A nanobody against the heat shock protein HspQ

The target is HspQ, a heat shock protein from the bacterium Kordiimonas, and the chain used here may represent one domain of it. Its site spans strands, loops and helices, and mixes acidic and polar side chains with aromatic and aliphatic ones. All structures and outcomes in this account come from computation, and none from measurement.

Target sequence: MAKIHIAQFAPGQIVKHTAFGYRALIFDVDATYSQSPEWYDIMAEGKPRKDRPWYHILVDGEDHTTYVAECNLEICHETDCFEHPMMDSLFDPAAHSVSDYAARFVVN

Starting nanobody sequence: QVQLQESGGGLVQPGGSLRLSCAASGDTFIINLVGWYRQSPGKQRELVATILNNGRKIHVYSVKGRFTISRENAKNAWYLQMNSLKPEDTGVYYCHADLPFSPISWGQGTQVTVSS

Computed backbone of the complex, before any changes:
């Protein structure tokens, strides 16, 4: 039986990658790892646990997205001037403040 | 590397429908998400719809309820069903594949024209 772990972060929240230091904007949350085994083998640096929350994120100042385990994310205190081509399409442009994007999830 | 090829564009009247197709080849295992962008004359390329590896579909507000993205993993293909087309939907439609820490892979584009 899988453990239930409450996600620490939510769609609309800006966070920072603990190892690489880039800022990220969360746009979806999985309760557990939901990509393919091949993606994990190739892309998941450090092989983070699959039975914890994983986050779909926009990378600040880039045009790509990625997928990051909760243990590799931390609170980011610098939340202004986030730039990503999908941002305005996924989030209300009038709510550029980080607090306006934040939401709580209960991850099942 | 991922290579992308669009098809299905054309000229339709307002209220009409089109179905766009994108075929992918190459290193498709590392794709994080796929989707469609469009570019109207004099404007920046904008997201239309995307589908995540977890199966979640995201459509931008202006096309929600009219357009539907879908994906066939076995064929490395995804589609955009466009219904109730409006003149403001006119533009070049690009399929895209997003690979982490790599430039976005784009197709060559297919023209969609909605005109009376």
């Amino acid at each position: 039986m899988a453990k239930i772990h409450i996600a620490q972060f939510a769609p609309g929240q800006i966070v920072k990658h603990t190892a690489f230091g880039y800022r990220a904007l969360i746009f979806d949350v999985d309760a557990t790892y939901s990509q393919s085994p091949e993606w994990y083998d190739i892309m998941a640096e450090g092989k983070p646990r699959k039975d914890r929350p994983w986050y779909h994120i926009l990378v600040d100042g880039e045009d790509h997205t990625t997928y990051v385990a909760e243990c590799n994310l931390e609170i980011c205190h610098e939340t202004d001037c986030f730039e990503h081509p999908m941002m305005d399409s996924l989030f209300d442009p009038a709510a550029h403040s980080v607090s306006d994007y934040a939401a709580r999830f209960v991850v099942n | 590397q991922v290579q992308l090829q669009e098809s299905g564009g054309g000229l339709v009247q307002p209220g009409g429908s089109l179905r766009l197709s994108c075929a992918a080849s190459g290193d498709t295992f590392i794709i994080n998400l796929v989707g469609w962008y469009r570019q109207s004359p004099g404007k920046q390329r904008e997201l239309v719809a995307t589908i995540l590896n977890n199966g979640r579909k995201i459509h931008v507000y202006s096309v929600k309820g009219r357009f539907t993205i879908s994906r066939e993993n076995a064929k490395n293909a995804w589609y955009l069903q466009m219904n109730s087309l409006k003149p403001e939907d006119t533009g070049v439609y690009y399929c895209h594949a997003d690979l982490p820490f790599s430039p976005i892979s784009w197709g060559q584009g297919t023209q969609v024209t909605v005109s009376s």

Residues are numbered sequentially along each chain, without an antibody numbering scheme. In the starting model, the nanobody's CDR1 loop lies against the target helix bearing Glu38, Ile42 and Met43. CDR2 covers the target's Phe27, Asp28, Asp30 and His56, while CDR3 meets the stretch from Asp63 to Thr66. Each candidate is made from the best design so far and compared with it.

The first candidate carries D98Y in CDR3, which is predicted to hurt binding severely. The binder's Asp98 rests against the target's His64 and Thr65 and hydrogen bonds to Thr65, including its backbone. With tyrosine, the model finds no reliable placement for the nanobody. A compact carboxylate is well suited to accepting hydrogen bonds at close range, and a large ring probably cannot reproduce that geometry.

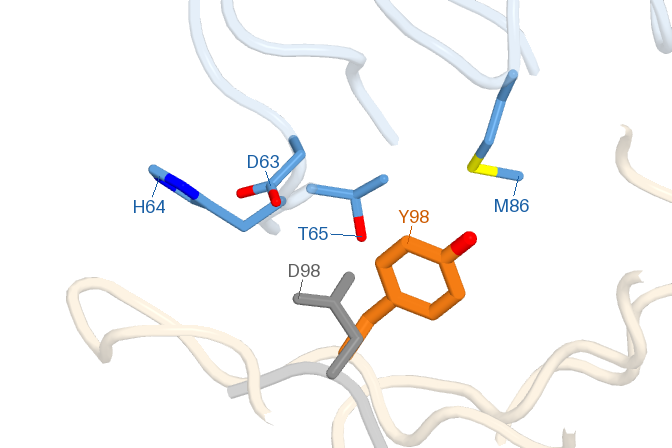
D98Y near the target's His64, Thr65 and Met86, with the old side chain in gray, the new one in orange and target residues in blue. These views use one predicted model apiece and draw its polar contacts as dashes; the description keeps to bonds found in a majority of the models.

The next candidate combines N32R in CDR1 with N53L in CDR2, and its predicted hold on the target is far looser. Both binder asparagines hydrogen bond to the target's Gln35, and Asn32 also bonds to Thr65 and lies against Thr66. After the replacements, the arrangement of the complex is uncertain. Arginine is much longer than asparagine and leucine has no polar side chain, so either could be responsible.

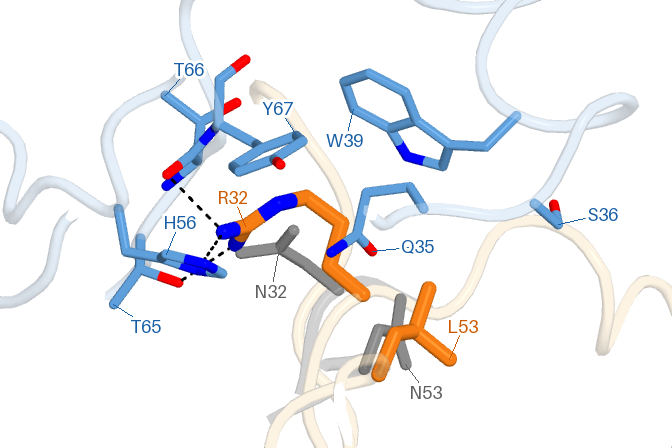
N32R and N53L, with target residues including Gln35, Trp39, Thr65 and Thr66.

With N53Y and the CDR3 replacement P103R, the modelled interaction loses a great deal of strength. The binder's Tyr53 leans on the target's Gln35 and Ser36 but lacks the asparagine's hydrogen bond. Pro103 only brushed the target's Asp63, and Arg103 finds no lasting partner. The nanobody shifts, gaining some contacts while its Asn32 separates from the target's Thr65 and Thr66. Bulk at position 53 may displace it, although the loss of proline could also reshape CDR3.

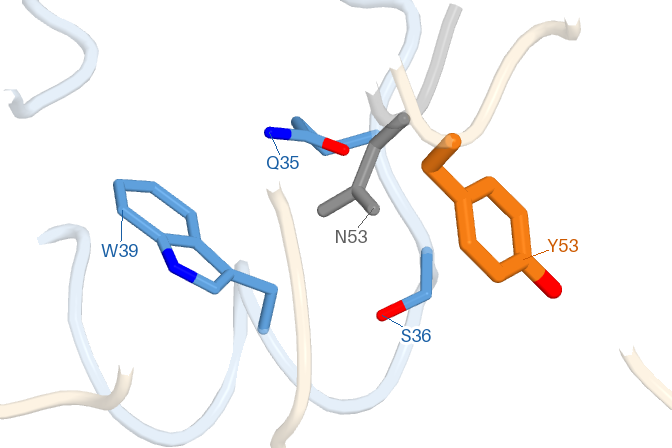
N53Y beside the target's Gln35, Ser36 and Trp39.

Binding is next evaluated for N53G, which is predicted to help. Glycine gives up the hydrogen bond to the target's Gln35 and only grazes Ser34, Gln35 and His56. Elsewhere, the binder's Asn54 loses its bond to the target's Asp28 but meets Ser34, and the binder's Ile58 and Lys64 reach the target's Phe105 and Val106, respectively. A small, flexible residue may let CDR2 settle more comfortably. N53G is carried forward into the best design so far.

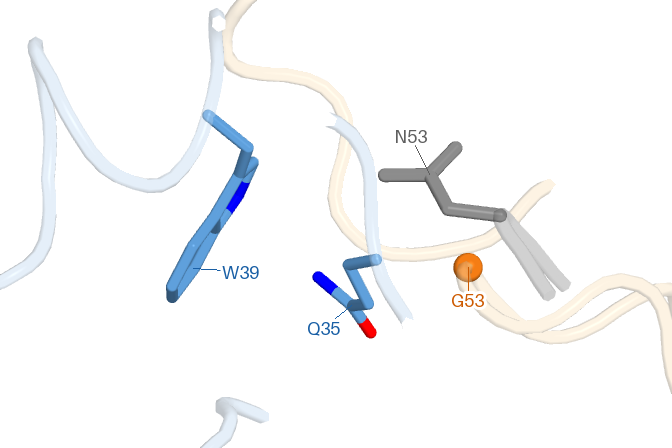
N53G beside the target's Gln35 and Trp39.

The CDR2 replacements N54S and K57A together give a much looser predicted hold. The binder's Asn54 hydrogen bonds to the target's Asp30 and His56, whereas the shorter serine only skims Asp30 and Ser34. The binder's Lys57 lies against the target's Asn108, a contact that alanine does not maintain. New contacts from CDR1 appear not to compensate, and this candidate alone cannot divide the cost between its replacements.

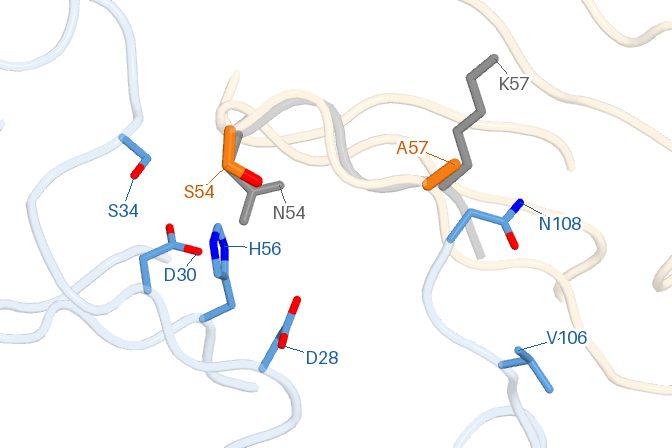
N54S and K57A, with target residues including Asp30, Ser34, His56 and Asn108.

The G55H variant keeps roughly the predicted strength of the best design so far. Neither glycine nor histidine at this CDR2 position makes steady contact with the target. The added ring seems to be tolerated because it lies clear of the interface, and the replacement is not kept.

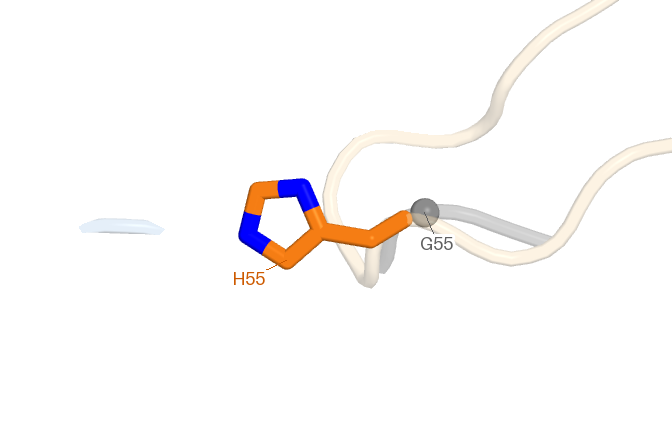
G55H, with no target residue near enough to be drawn.

P100A, in CDR3, neither helps nor hurts predicted binding appreciably. The binder's Pro100 sits against the target's Met43 and Thr66, and alanine retains only Met43. The neighbouring binder residue Phe101 leaves the target's Tyr22 and His64 for Met43, while the backbone of the binder's Gly53 bonds to the target's Gln35. Gains and losses apparently balance, and proline stays.

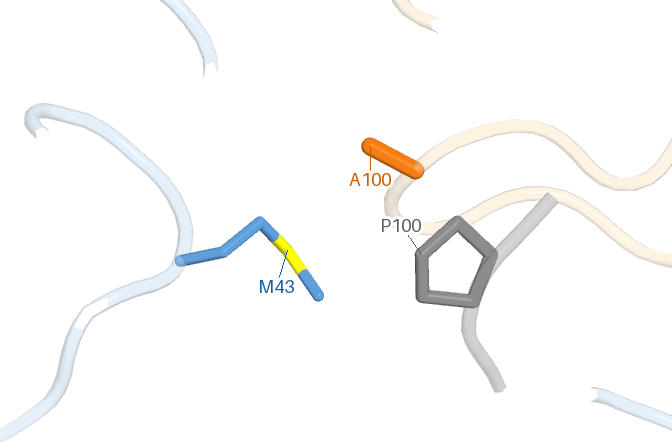
P100A near the target's Met43, with the old binder laid onto the new pose.

For N32W, the computed hold on the target is far looser. The binder's Asn32 hydrogen bonds to the target's Gln35 and Thr65, and with tryptophan in its place no dependable complex emerges. A small amide can both donate and accept hydrogen bonds in a space that an indole probably overfills. The same reasoning would fit the earlier candidate containing arginine here.

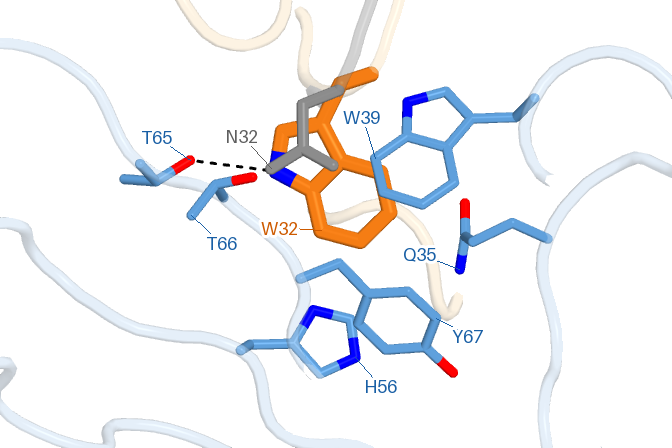
N32W among target residues including Gln35, Trp39, Thr65 and Tyr67.

The interaction made by the F101Y variant is expected to be about as strong as that of the best design so far. Like phenylalanine, the binder's Tyr101 contacts the target's Tyr22 and His64 and bonds to His64 through its backbone. It adds a hydrogen bond to Tyr22, and the binder's Pro100 reaches the target's Trp39. The new bond may do little more than repay the cost of taking a hydroxyl out of water. Phenylalanine is retained.

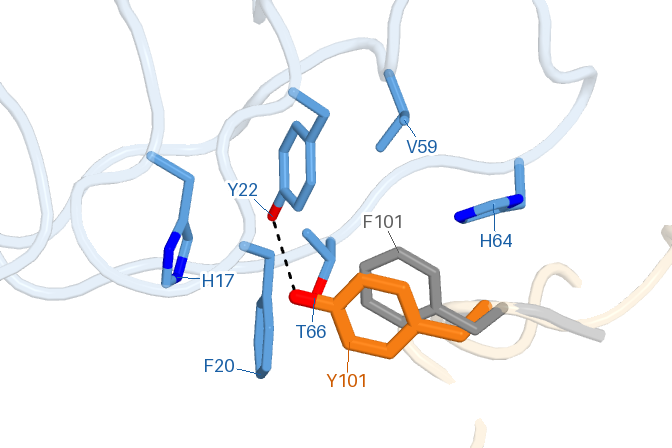
F101Y with target residues including Phe20, Tyr22, Val59 and His64.

Evaluated by itself, N54S is predicted to hurt binding. The binder's Asn54 hydrogen bonds to the target's Asp30 and His56 give way to glancing contacts, suggesting that serine is too short to bridge these partners. The loss is less severe than when K57A accompanied it, so removing the lysine seems to have added to the cost in that setting.

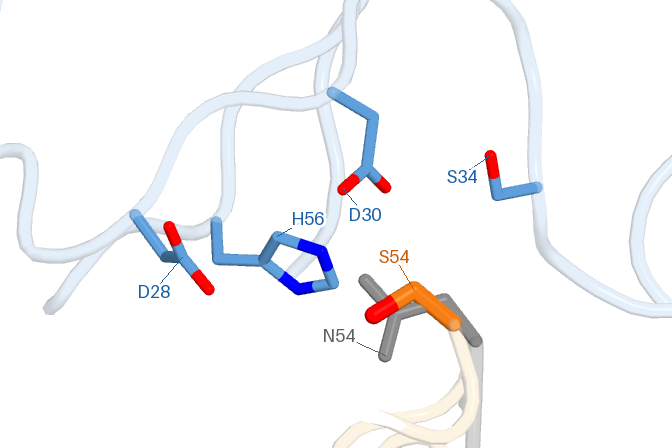
N54S near the target's Asp28, Asp30, Ser34 and His56.

The CDR2 replacement I58V loosens the predicted hold. The binder's Ile58 nestles against the target's Phe27, Leu90 and Phe105, but valine reaches only Phe105. The binder's Ile104 also loses touch with the target's His64. Valine is just one carbon smaller, yet hydrophobic contact depends on close approach, and this patch appears to need the longer side chain.

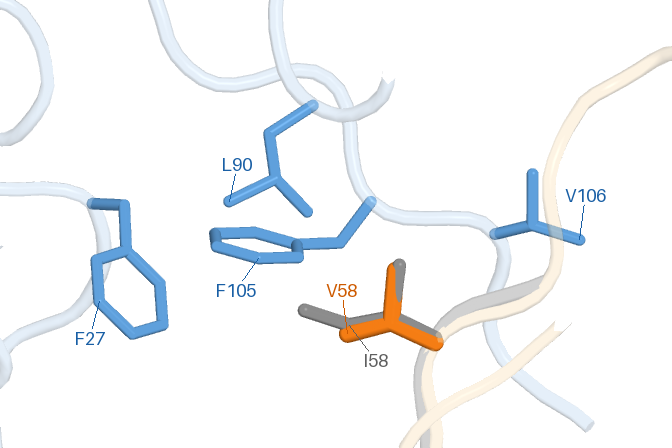
I58V with the target's Phe27, Leu90, Phe105 and Val106.

With S102N in CDR3, the modelled interaction keeps about the same strength. The binder's Ser102 lightly touches the target's Asp63 and His64, and asparagine brushes only His64. Exchanging small polar residues at the rim seems to matter little, and the replacement is not adopted.

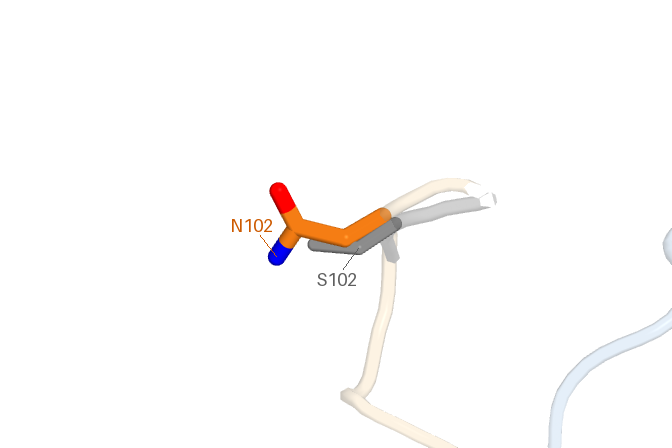
S102N, with no target residue close enough to appear.

Binding is evaluated for L33N in CDR1, and the prediction is much poorer. The binder's Leu33 lies against the target's Thr65, whereas the asparagine variant cannot be positioned with confidence. The two side chains are similar in size, which points to polarity as the likely cause. Leucine may shelter the nearby hydrogen bonds or support its own loop in a way that an amide cannot.

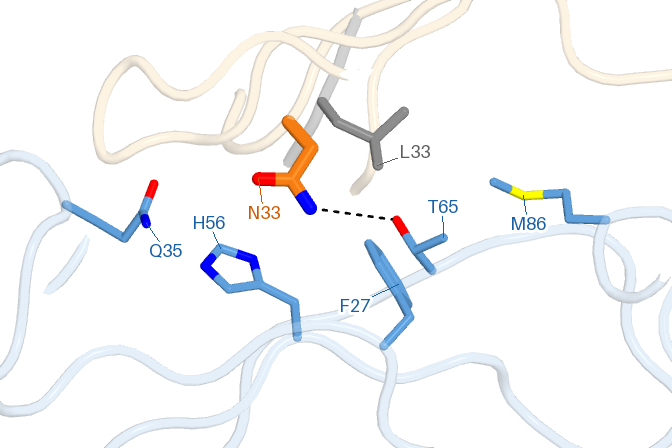
L33N among target residues including Phe27, Thr65 and Met86.

P100K makes the predicted hold far looser. Where the binder's proline met the target's Met43 and Thr66, lysine lies along Trp39 and Met43 and hydrogen bonds to the Met43 backbone. The binder's Phe101 loses the target's Tyr22 and His64, and its Ile30 loses Ile42, although other contacts form. Phe101 lost the same partners with alanine at no evident cost, so that alone does not explain the result. A long, charged side chain may simply be ill suited to this largely nonpolar spot.

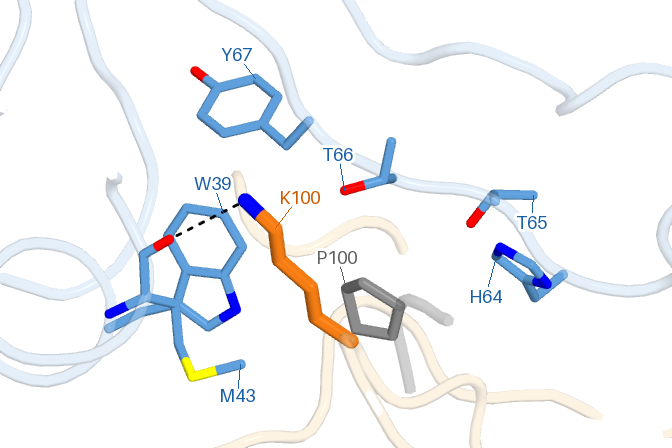
P100K with target residues including Trp39, Met43, His64 and Thr66.

The variant combining I30S in CDR1 with K57A gains predicted strength. The binder's Ile30 rested on the target's Ile42 and Met43, while Ser30 instead hydrogen bonds through its backbone to Trp39. The binder's Ala57 exchanges the lysine's contact with the target's Asn108 for a hydrogen bond between their backbones. Smaller side chains may allow the main chain to approach more closely. Neither replacement can be credited separately, and the earlier showing of K57A suggests that its effect depends on context. Both are carried forward.

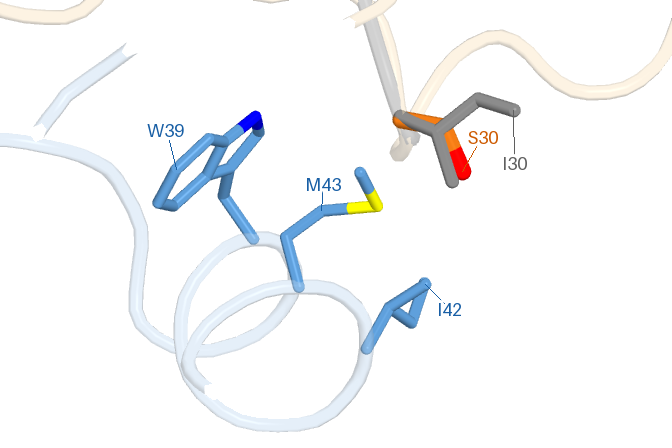
I30S beside the target's Trp39, Ile42 and Met43.

S30G together with R56K in CDR2 is predicted to hurt binding badly. The binder's Ser30 has its backbone bond to the target's Trp39, and its Arg56 forms salt bridges with Asp28 and Asp30 and touches Val107. The variant yields no trustworthy model of the complex. Lysine keeps the charge but lacks the broad guanidinium group that can span neighbouring carboxylates, while glycine may make CDR1 too mobile. Either explanation remains possible.

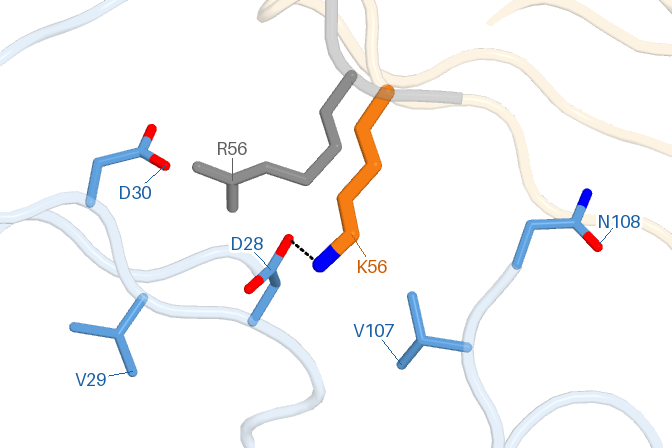
R56K with target residues including Asp28, Asp30 and Val107.

The CDR3 replacement L99I tightens the predicted hold. The binder's Leu99 only grazes the target's His64, and isoleucine makes similarly faint contact with His64 and Met43. The binder's Ser30 now also rests against Met43. These small differences do not clearly explain the gain, though branching nearer the backbone may steady the loop. The replacement is kept.

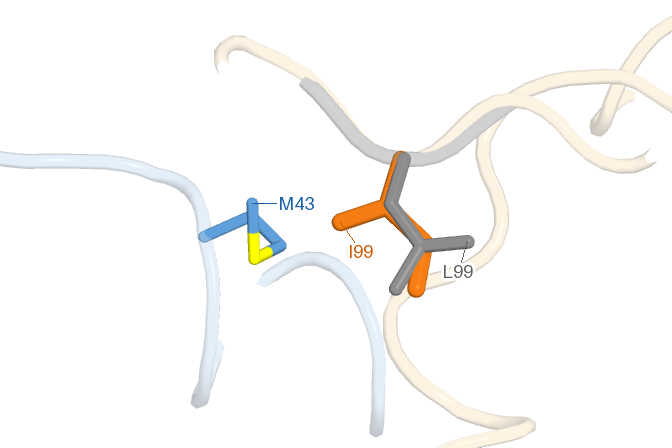
L99I near the target's Met43.

The best design overall therefore carries I30S, N53G, K57A and L99I. Its interface is modelled with confidence, and it is predicted to bind far better than the starting nanobody.

Final nanobody sequence: QVQLQESGGGLVQPGGSLRLSCAASGDTFSINLVGWYRQSPGKQRELVATILGNGRAIHVYSVKGRFTISRENAKNAWYLQMNSLKPEDTGVYYCHADIPFSPISWGQGTQVTVSS

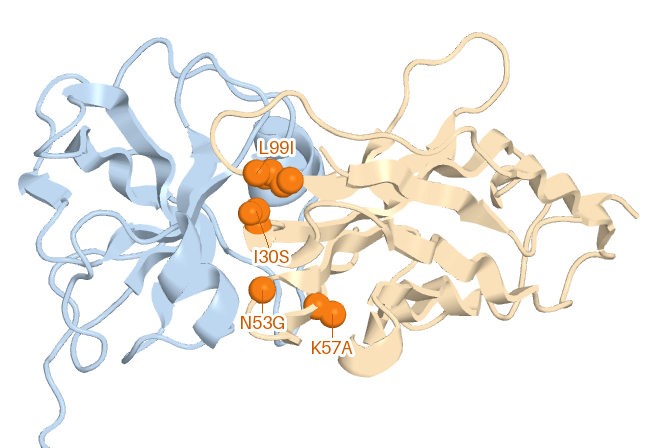
The whole final complex, with the target in pale blue, the binder in pale orange and side chains that differ from the start as orange spheres.

The predictions favor a binder that meets this target's polar groups with compact, well-matched partners. These are Asp98 at the target's Thr65, Asn32 between Gln35 and Thr65, and Asn54 at Asp30 and His56. The binder's Arg56 complements the acidic pair Asp28 and Asp30, although it was never replaced alone. Hydrophobic side chains are favored at binder position 33, where leucine meets the target's Thr65 and Met86, and at 58, where isoleucine reaches Phe27 and Leu90. Either phenylalanine or tyrosine serves at binder position 101, beside the target's Tyr22 and His64.

Around these contacts, the models prefer glycine at binder position 53, isoleucine at 99, proline or alanine at 100, and serine at 30 paired with alanine at 57. Positions 55 and 102 are indifferent to the replacements tried. The predictions argue against bulky rings at 32 and 98, a polar residue at 33, lysine at 100, and shorter side chains at 54 and 58.